# A nanobody against Arabidopsis At3g17800, substitution by substitution

This site on the chloroplastic UV-B-induced protein At3g17800 of Arabidopsis thaliana poses a mixed chemical problem. Its helices set hydrophobic side chains beside glutamates, while the neighbouring strands and loops expose isoleucines, prolines and polar backbone. A binder must cover nonpolar surface while compensating the polar groups it takes out of water.

Target sequence: ASSASNDASSGSSPKPIAPLQLQSPAGQFLSQILVSHPHLVPAAVEQQLEQLQTDRDSQGQNKDSASVPGTDIVLYRRIAELKENERRRTLEEILYALVVQKFMEANVSLVPSVSPSSDPSGRVDTWPTKVEKLERLHSPEMYEMIHNHLALILGSRMGDLNSVAQISKLRVGQVYAASVMYGYFLKRVDQRFQLEKTMKILPGGSDESKTSVEQAEGTATYQAAVSSHPEVGAFAGGVSAKGFGSEIKPSRLRSYVMSFDAETLQRYATIRSREAVGIIEKHTEALFGKPEIVITPEGTVDSSKDEQIKISFGGMKRLVLEAVTFGSFLWDVESHVDARYHFVLN

Starting nanobody (VHH): EVQLVESGGGLVKPGGSLRLSCAASGFTFSSYAAAWFRQAPGKEREFVSGISSGGSTTYADSVKGRFTISRDNAKNSLYLQMNSLRAEDTAVYYCAAYKLGYWSRYDYWGQGTLVTVSS

Computed backbone of the complex, before any changes:
């Protein structure tokens, strides 16, 4: 009988390596490999993608239910829907497993949940506040944009990370989700920027960052990204673009984005696949819980029972950096998977 | 495309009953809160009853005890059982759906169905 490390495990029970529990057969298999032999996850994913391709090829040859007289077309449609839903879930979980594996390679533990712990302070942020590993995962140009994102969220408290705030859990979840989407956008833009920089075809002046004009334009670029995700503006009190520019530093990536026409910017601000959107939703709900809406006796829509959490600004910074990194990895993983098993429709 | 289509309205005598239905399509109804509103001629639209995605119900004081809201997520449907109807219940009844998510909220409304309570 083992005395078994009671003191080591009681305050931080060994929970899943990520908030979202995978439910598909492929996802459960990949979860086991993530725990035991994470370096094998990419090979296991290749096997799963080959199976999906084989299934799709077989499906295409056996599909024509319209040619079977007397067949219940409602039944065939339901079967096709079930297979499509299963494929979608499998792809979502493959994407998630690969993102989790990238965090493991970086030696960064994902926050498993945002809930009160046995911590005497009552704070939810029991995770380490050292963020150097997360900061180093991004190109210098991308990090310039991430820094400005943090400045808009945290404001003057960028220098006071030990302060604690009592904030709506819903609001923090909204900032997290918006930060995931922003990281996806930034990685997509950064990859294009780095390619054009290497090929020496950058638009003139994009490689240089100077002057208040670039600072003002950087704010406009951030505002365009925030317009896709208004929750970020709501968290900051809606004033982030208005008169807050003193914390916004010049950025080469910002200058580059300002060269995009509106159509290109909108395309880059959009998550490409339904599966990636689905994983962002499921991951965020697993981390913060499913949001509840309450309809009041007056008929107004309220955003839940005002659940509040205590979180330090350092903890908040760590959470936002994780979110941006998650989005960045998701872009890479989605692109990688789509190259091997085409699923992105536009 | 998103649609909410109400049905079941009609003419009924005071004290009678009607059951309204709302069929939802084009979105995952089970993840939405839903509600009934009504609008009598010359008056503002008013809340009647609501039901959360988890099934918790809320009623305006004027209908409490007489109306019952329910949902059937398998059929993507919302219902309002109206008993002990009164002349002041005469209105066009609207179905609505609401979602609060981490990045967006969607509000959808039906076209309405007329309920007339008259002797």
């Amino acid at each position: 009988a083992s005395s078994a490390s009671n003191d080591a495990s009681s305050g931080s029970s060994p929970k899943p390596i990520a908030p979202l529990q995978l439910q598909s057969p492929a996802g459960q298999f990949l979860s086991q490999i993530l725990v035991s032999h994470p370096h094998l996850v990419p090979a296991a994913v290749e096997q799963q993608l080959e199976q999906l391709q084989t299934d799709r090829d077989s499906q295409g040859q056996n599909k024509d239910s319209a040619s079977v007289p007397g067949t219940d077309i409602v039944l065939y449609r339901r079967i096709a829907e079930l297979k499509e839903n299963e494929r979608r879930r499998t792809l979502e979980e493959i994407l998630y497993a690969l993102v989790v594996q990238k965090f493991m390679e970086a030696n960064v533990s994902l926050v498993p949940s945002v809930s009160p712990s046995s911590d005497p302070s009552g704070r939810v942020d029991t995770w380490p506040t050292k963020v150097e590993k997360l900061e180093r995962l991004h190109s210098p140009e991308m990090y310039e944009m991430i820094h400005n994102h943090l400045a808009l969220i945290l404001g003057s408290r960028m220098g006071d990370l030990n302060s604690v705030a009592q904030i709506s859990k819903l609001r923090v979840g909204q900032v997290y989700a918006a930060s995931v989407m922003y990281g996806y956008f930034l990685k997509r833009v950064d990859q294009r920027f780095q390619l054009e920089k290497t090929m020496k075809i950058l638009p003139g002046g994009s490689d240089e960052s100077k002057t208040s004009v670039e600072q003002a334009e950087g704010t406009a670029t951030y505002q365009a990204a925030v317009s896709s995700h208004p929750e970020v503006g709501a968290f900051a009190g809606g004033v982030s673009a208005k008169g807050f520019g003193s914390e916004i530093k010049p950025s080469r990536l910002r200058s580059y984005v300002m060269s995009f026409d509106a159509e290109t910017l909108q395309r880059y601000a959009t998550i490409r696949s339904r599966e990636a959107v689905g994983i962002i939703e499921k991951h965020t709900e697993a981390l913060f819980g499913k949001p509840e809406i309450v309809i009041t006796p007056e008929g107004t829509v309220d955003s839940s029972k005002d659940e509040q959490i205590k979180i330090s600004f350092g903890g908040m910074k760590r959470l936002v950096l994780e979110a941006v990194t998650f989005g960045s990895f998701l872009w890479d993983v989605e692109s990688h998977v789509d190259a091997r098993y085409h699923f992105v429709l536009n | 495309e998103v649609q909410l289509v109400e049905s079941g309205g009609g003419l009924v005598k005071p004290g009678g009953s009607l059951r309204l239905s709302c069929a939802a399509s084009g979105f995952t109804f089970s993840s939405y809160a839903a509600a009934w509103f009504r609008q009598a001629p010359g008056k503002e639209r008013e809340f009647v009853s609501g039901i959360s995605s988890g099934g918790s119900t809320t009623y305006a004081d004027s209908v409490k005890g007489r109306f019952t809201i329910s949902r059937d997520n398998a059929k993507n449907s919302l219902y309002l059982q109206m008993n002990s109807l009164r002349a002041e219940d005469t209105a066009v009844y609207y179905c609505a759906a609401y979602k609060l998510g981490y990045w967006s909220r969607y509000d959808y409304w039906g076209q309405g169905t007329l309920v007339t309570v008259s002797s």

All structures and binding effects described here are computed, and none has been measured. Numbering runs sequentially along each chain rather than by an antibody scheme, and residues belong to the binder unless marked as the target's. Each candidate is built from and compared with the parent, the best design so far.

At the start, CDR3 meets the helices. Tyr102 lies against target Leu170, Gly173, Gln174, Thr284, Glu285, Phe288 and Pro291 and hydrogen-bonds to the backbone of target Gly289. Trp103 covers target Met181, Val277, Ile280 and Glu281. Framework Phe47 and CDR2 Thr58 hold the target strand and turn from Ile295 to Gly299.

## Candidate 1: S52Y/Y102L

S52Y/Y102L ranks lower than the parent. In CDR2, Ser52 only grazes target Ile293, whereas Tyr102 is extensively engaged. Leucine lacks both its ring and its hydroxyl, a plausible cost, but the candidate has no reliable pose and the bulkier Tyr52 could also be responsible.

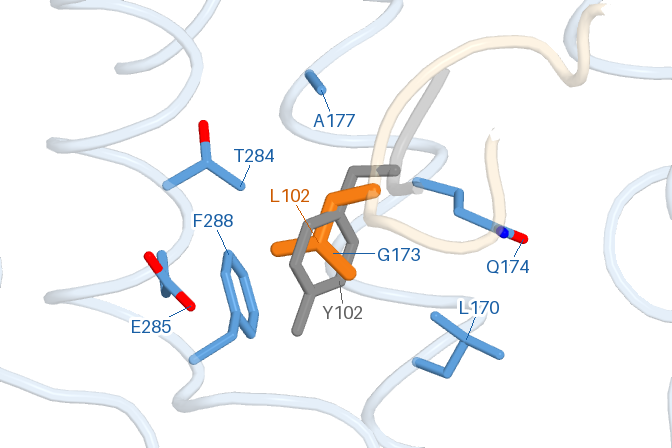
Y102L, with the old side chain in gray, the new one in orange and target residues including Leu170, Gln174 and Phe288 in blue. The close-ups each come from a single predicted structure, whose polar contacts are dashed; only those that persist from model to model count as bonds in the text.

## Candidate 2: G50I/L100S/G101N

With G50I/L100S/G101N, predicted affinity is about the same, and the parent stays. In the parent, CDR3 Leu100 rests on target Ile293, Gly101 brushes target Gln174 and Pro291, and CDR2 Gly50 brushes target Ile295. The new pose is too uncertain to show whether losses and gains cancel.

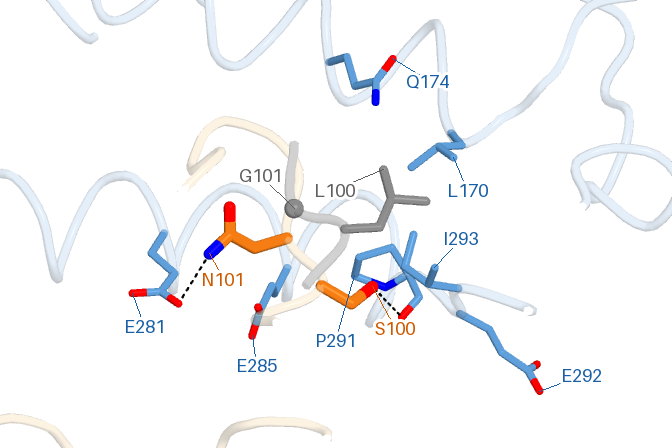
L100S/G101N with target residues including Gln174, Pro291 and Ile293.

## Candidate 3: S31D/W103L/R105T

S31D/W103L/R105T ranks far higher and becomes the parent. In CDR1, Asp31 forms a salt bridge with target Lys290, where serine had no lasting contact. Leu103 keeps most of tryptophan's partners, trades target Val277 for Ala177, and hydrogen-bonds through its backbone to target Glu281. In CDR3, Thr105 replaces an unengaged arginine and just reaches target Val301.

The neighbours gain too: Lys99 pairs with target Glu285, Leu100 meets target Pro291, and the Tyr102 backbone bonds to target Glu281. A smaller residue at 103 may let the loop settle closer, although the credit cannot be divided among the substitutions.

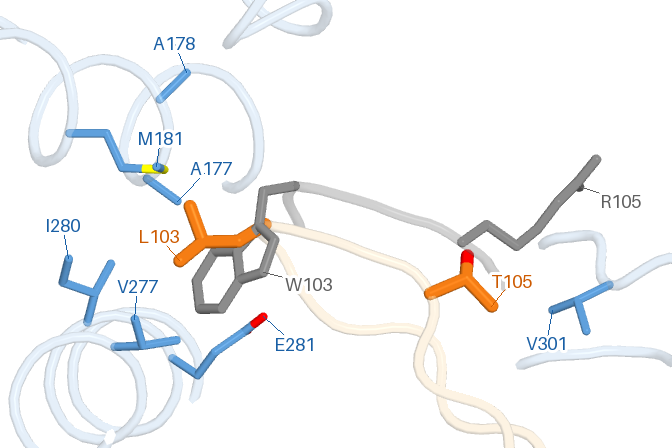
W103L/R105T with target residues including Ala177, Met181, Glu281 and Val301.

## Candidate 4: Y32H/S56E

Y32H/S56E leaves the ranking essentially unchanged and is not kept. CDR1 position 32 has no steady contact with either ring, and CDR2 Glu56 only skims target Val294, which serine did not engage. New contacts from Glu1 to target Asn85 and from Tyr102 to the target Phe288 backbone bring no evident benefit.

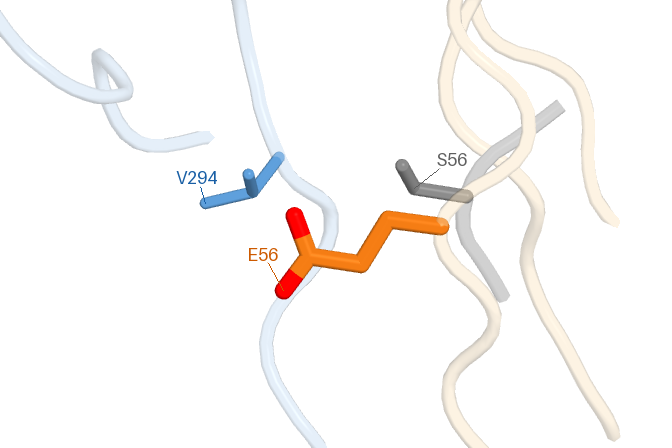
S56E with target Val294.

## Candidate 5: A35R/Y108H

Predicted affinity is higher with A35R/Y108H, and both substitutions carry forward. Where CDR1 Ala35 scarcely reached target Ile295, arginine lies against it and hydrogen-bonds to the target Gly299 backbone. A long aliphatic stem ending in hydrogen-bond donors suits this mix of nonpolar side chain and exposed carbonyl.

Tyr98 gains target Ile293, while Ala33 loses its packing against target Ile293 and Ile295, and Thr58 loses target Pro297. CDR3 position 108 is unengaged before and after, so Arg35 is the likelier contributor, though it is not tested alone.

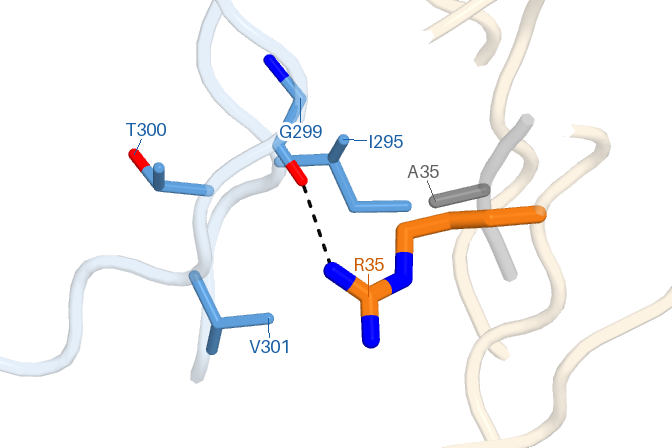
A35R with target Ile295, Gly299, Thr300 and Val301.

## Candidate 6: S52T/K99R/S104P

S52T/K99R/S104P ranks lower and is dropped. Thr52 packs against target Ile295 more fully than serine did, and Arg99 pairs with target Glu281 as well as Glu285. Other gains include a salt bridge from Glu1 to target Arg274.

However, Pro104 loses serine's light touch on target Glu281, the backbones of Tyr102 and Leu103 lose their bonds to that glutamate, and Tyr98 leaves target Ile293. Proline has no amide hydrogen and restricts the backbone, so it may distort this stretch of CDR3.

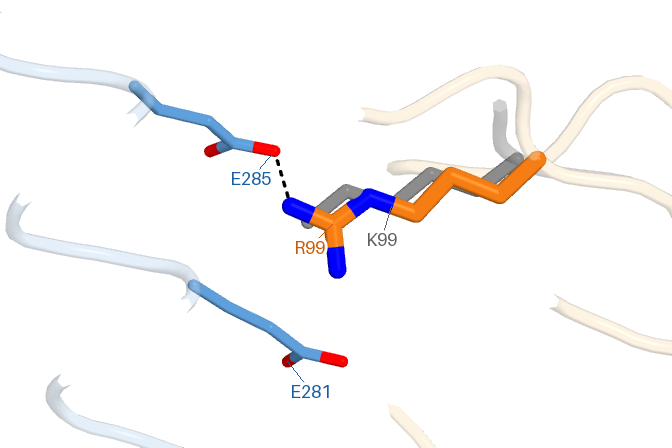
K99R with target Glu281 and Glu285.

## Candidate 7: S52T/K99R/T105E

S52T/K99R/T105E ranks higher, giving a new parent. Thr52, with its extra methyl group, again packs against target Ile295, and Arg99 keeps lysine's salt bridge to target Glu285. Position 105 has no steady contact either way.

This time the backbone bonds to target Glu281 survive. Since candidates 6 and 7 share a parent and S52T/K99R, the comparison points to proline as the earlier liability, though Glu105 could also contribute.

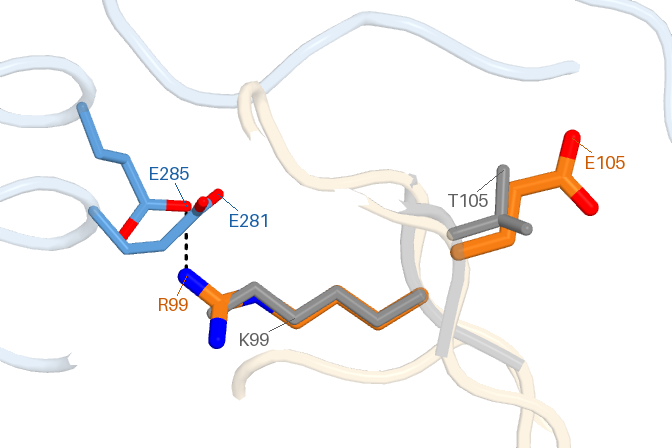
K99R/T105E with target Glu281 and Glu285.

## Candidate 8: R35N/Y102R

For R35N/Y102R, predicted affinity is far lower, and the parent stands. Asparagine is probably too short to span target Ile295 and Gly299 as Arg35 does, and position 102 loses the ring that lay against the helices. No trustworthy pose emerges, and this candidate alone cannot apportion the loss.

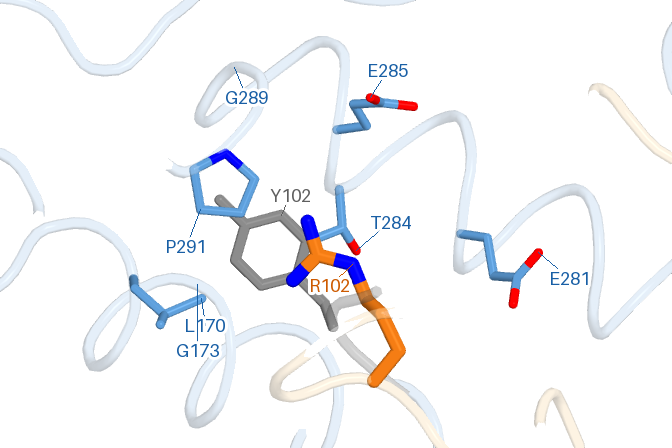
Y102R with target residues including Leu170, Thr284 and Gly289.

## Candidate 9: A33M/Y102I

A33M/Y102I ranks far lower and is discarded. CDR1 Ala33 sits at the fringe of target Ile293 and Ile295, where methionine might crowd the interface. Branched isoleucine may also fit poorly in place of Tyr102, and its side chain cannot bond to target Gly289. Both ideas are tentative because the binder is not placed with confidence.

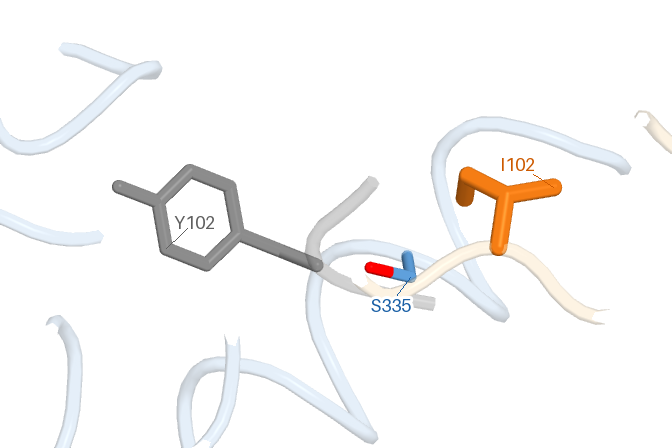
Y102I with target Ser335, the old binder laid onto the new pose.

## Candidate 10: A34M/G50A/E105T

Predicted affinity is lower for A34M/G50A/E105T, so none is kept. Ala50 packs against target Ile295, which glycine only brushed, while CDR1 Met34 loses alanine's marginal contact there. Position 105 remains unengaged.

Thr58 gains target Thr296 and Pro297, and Leu103 gains target Val277, but Arg35 loses its bond to target Gly299 and Thr52 no longer packs against target Ile295. Added bulk may displace better interactions around this strand.

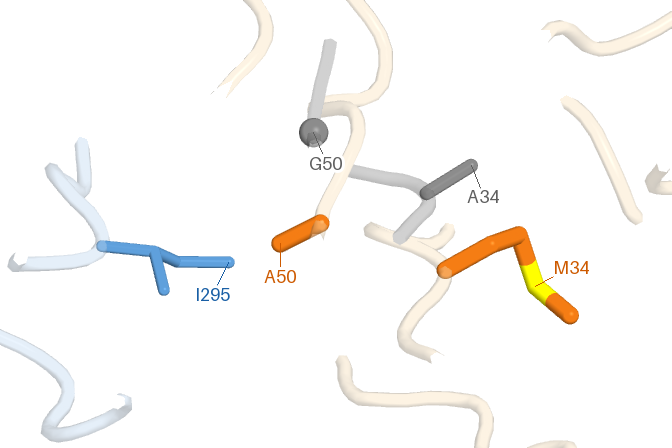
A34M/G50A with target Ile295.

## Candidate 11: A97T/G101T/S104R

A97T/G101T/S104R ranks about level with the parent, which is retained. Within CDR3, position 97 stays out of contact, and Arg104 adds only glancing contacts with target Val277 and Asn346. Thr101 packs against and hydrogen-bonds to target Glu281, which glycine merely grazed, but the Tyr102 and Leu103 backbones lose that partner. One way of satisfying the carboxylate seems to replace another.

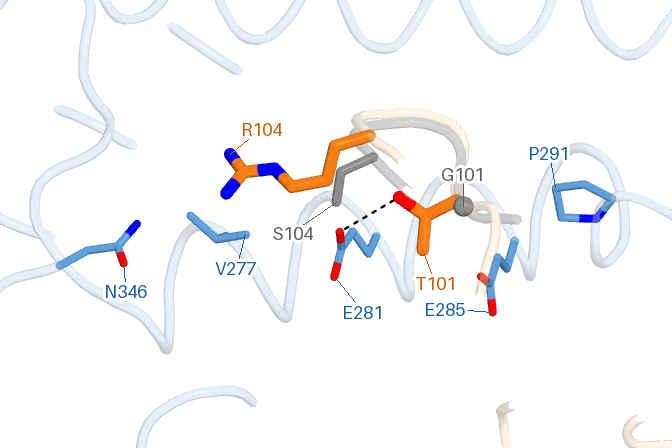
G101T/S104R with target residues including Val277, Glu281 and Asn346.

## Candidate 12: S56R/E105T

S56R/E105T ranks slightly higher and becomes the parent. Neither position has a steady target contact before or after, so contacts do not explain the gain. A more positive binder might suit the site's glutamates, but that is conjecture.

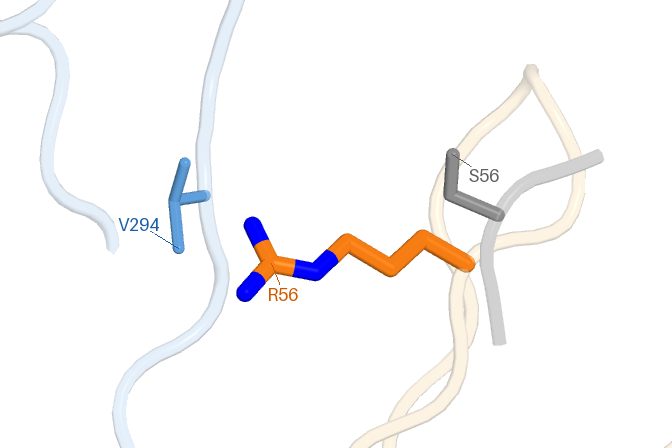
S56R with target Val294.

## Candidate 13: R56S/A97T/T105Y

With R56S/A97T/T105Y, predicted affinity is lower, and the parent stays. Positions 56 and 97 remain unengaged, while Tyr105, unlike threonine, reaches target Ser228. The Leu103 backbone also bonds to that serine, and Glu1 meets target Arg77 and Glu81.

Meanwhile, Arg99 loses its salt bridge to target Glu285 and Leu103 its packing against target Glu281. The large ring may pull CDR3 out of position, outweighing the relief of a like-charge approach between Asp31 and target Glu285.

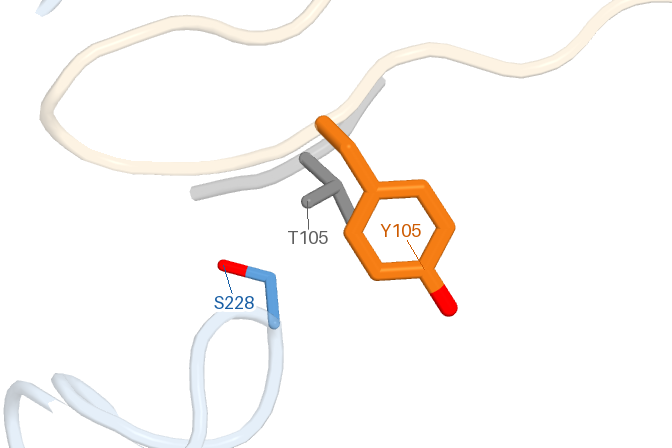
T105Y with target Ser228.

## Candidate 14: S53Y/R56S

S53Y/R56S makes no appreciable difference to predicted affinity and is not adopted. In CDR2, Tyr53 replaces an unengaged serine, lies against target Lys290 and Ile293, and bonds to the target Pro291 backbone. Position 56 still has no partner. Tyr98 loses target Ile293, so the new contacts may partly be an exchange.

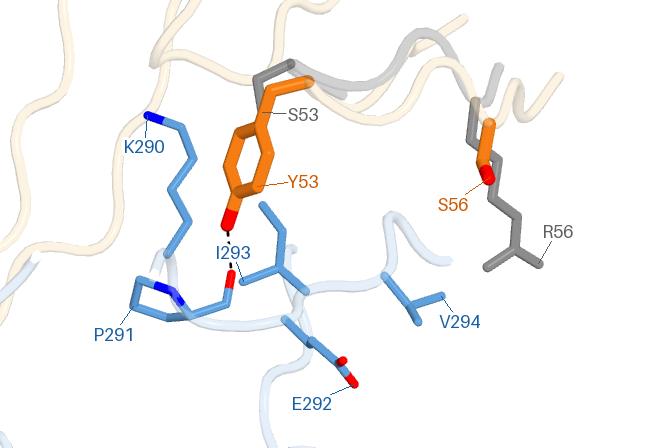
S53Y/R56S with the target segment from Lys290 to Val294.

## Candidate 15: Y102R

Y102R alone ranks slightly lower, so tyrosine stays. Arginine preserves much of the packing and the hydrogen bonds to target Glu281 and Gly289, but gives up target Glu285 and Phe288. Its long side chain and flat, hydrogen-bonding tip appear to mimic tyrosine reasonably well. This suggests that the large drop in candidate 8, from a slightly different parent, owes much to R35N or to the combination.

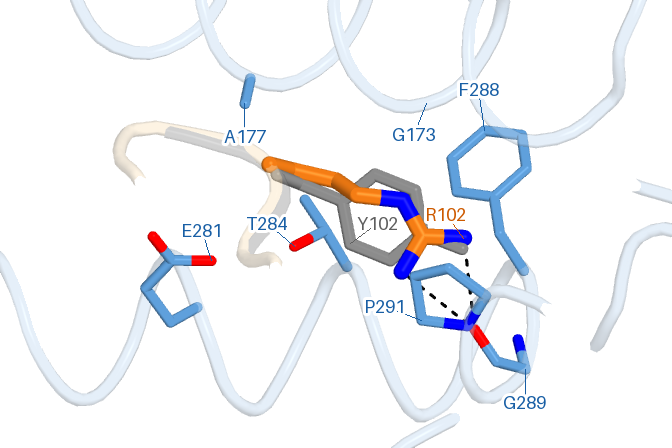
Y102R with target residues including Gly173, Thr284, Phe288 and Gly289.

## Candidate 16: R56Y/A97T/G101S

R56Y/A97T/G101S ranks about the same and is set aside. Positions 56 and 97 make no steady contact before or after. Like threonine earlier, Ser101 bonds to target Glu281 while the Tyr102 and Leu103 backbones let go, again suggesting an even trade. Asp31 is no longer close to target Glu285, without a net gain.

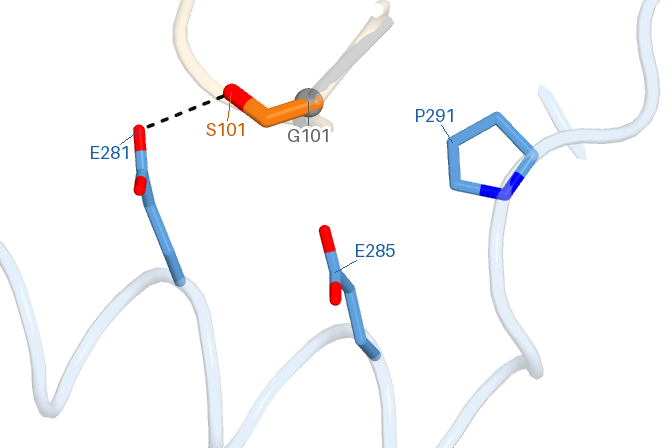
G101S with target Glu281, Glu285 and Pro291.

## Candidate 17: R56S/T105V

Predicted affinity holds roughly steady with R56S/T105V, and the parent remains. Neither position engages the target in either form, and separating Asp31 from target Glu285 again brings no visible reward. Any benefit from the charge of Arg56 therefore seems small.

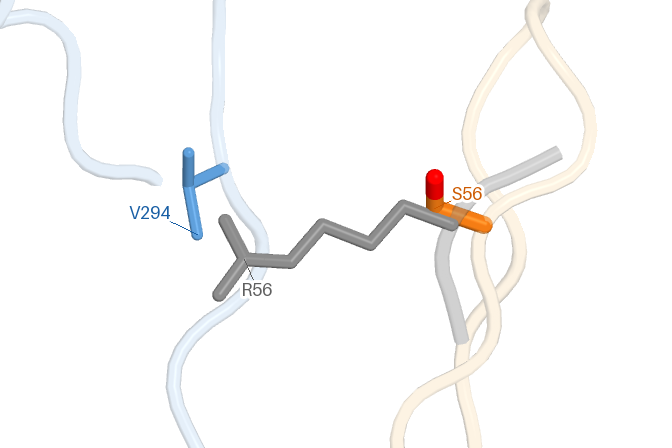
R56S with target Val294.

## The resulting design

The best design is candidate 12, which ranks far higher than the start and has a confidently predicted interface. It carries S31D/A35R/S52T/S56R/K99R/W103L/R105T/Y108H.

Final sequence: EVQLVESGGGLVKPGGSLRLSCAASGFTFSDYAARWFRQAPGKEREFVSGITSGGRTTYADSVKGRFTISRDNAKNSLYLQMNSLRAEDTAVYYCAAYRLGYLSTYDHWGQGTLVTVSS

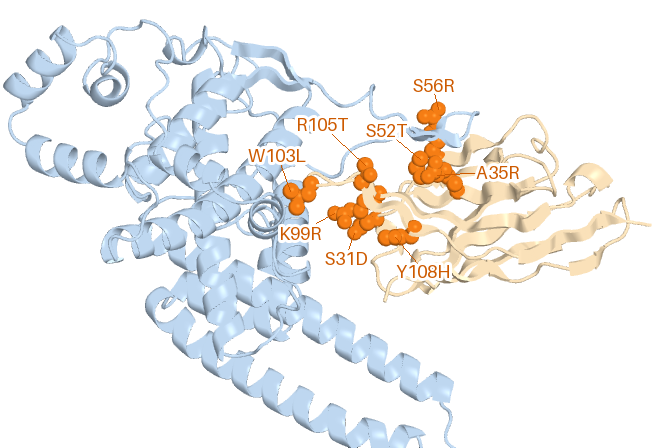
The whole final complex, with the target in pale blue, the binder in pale orange and side chains that differ from the start as orange spheres.

## What this target wants from a binder

At the helices, the predictions favor tyrosine at binder position 102, with arginine a slightly weaker alternative, and a compact hydrophobe such as leucine at 103. The backbone from 102 to 104, together with Tyr106, supplies hydrogen bonds to target Glu281. Complementary charges flank this core: Asp31 for target Lys290, and a basic residue at 99 for target Glu285.

Along the strands, the favored designs surround target Ile295 with Arg35, Phe47, Thr52 and Thr58, with Arg35 and Thr58 also bonding to the target backbone. Tyr98 and Leu100 cover target Ile293. Position 56 tolerates varied side chains, and 105 accepts threonine, valine or glutamate.

The predictions disfavor designs with proline at 104, leucine or isoleucine at 102, asparagine at 35, tyrosine at 105, or added bulk at 33 and 34, although each of these was tried alongside other substitutions. They favor adding a contact only when the existing hydrogen bonds and packing survive it.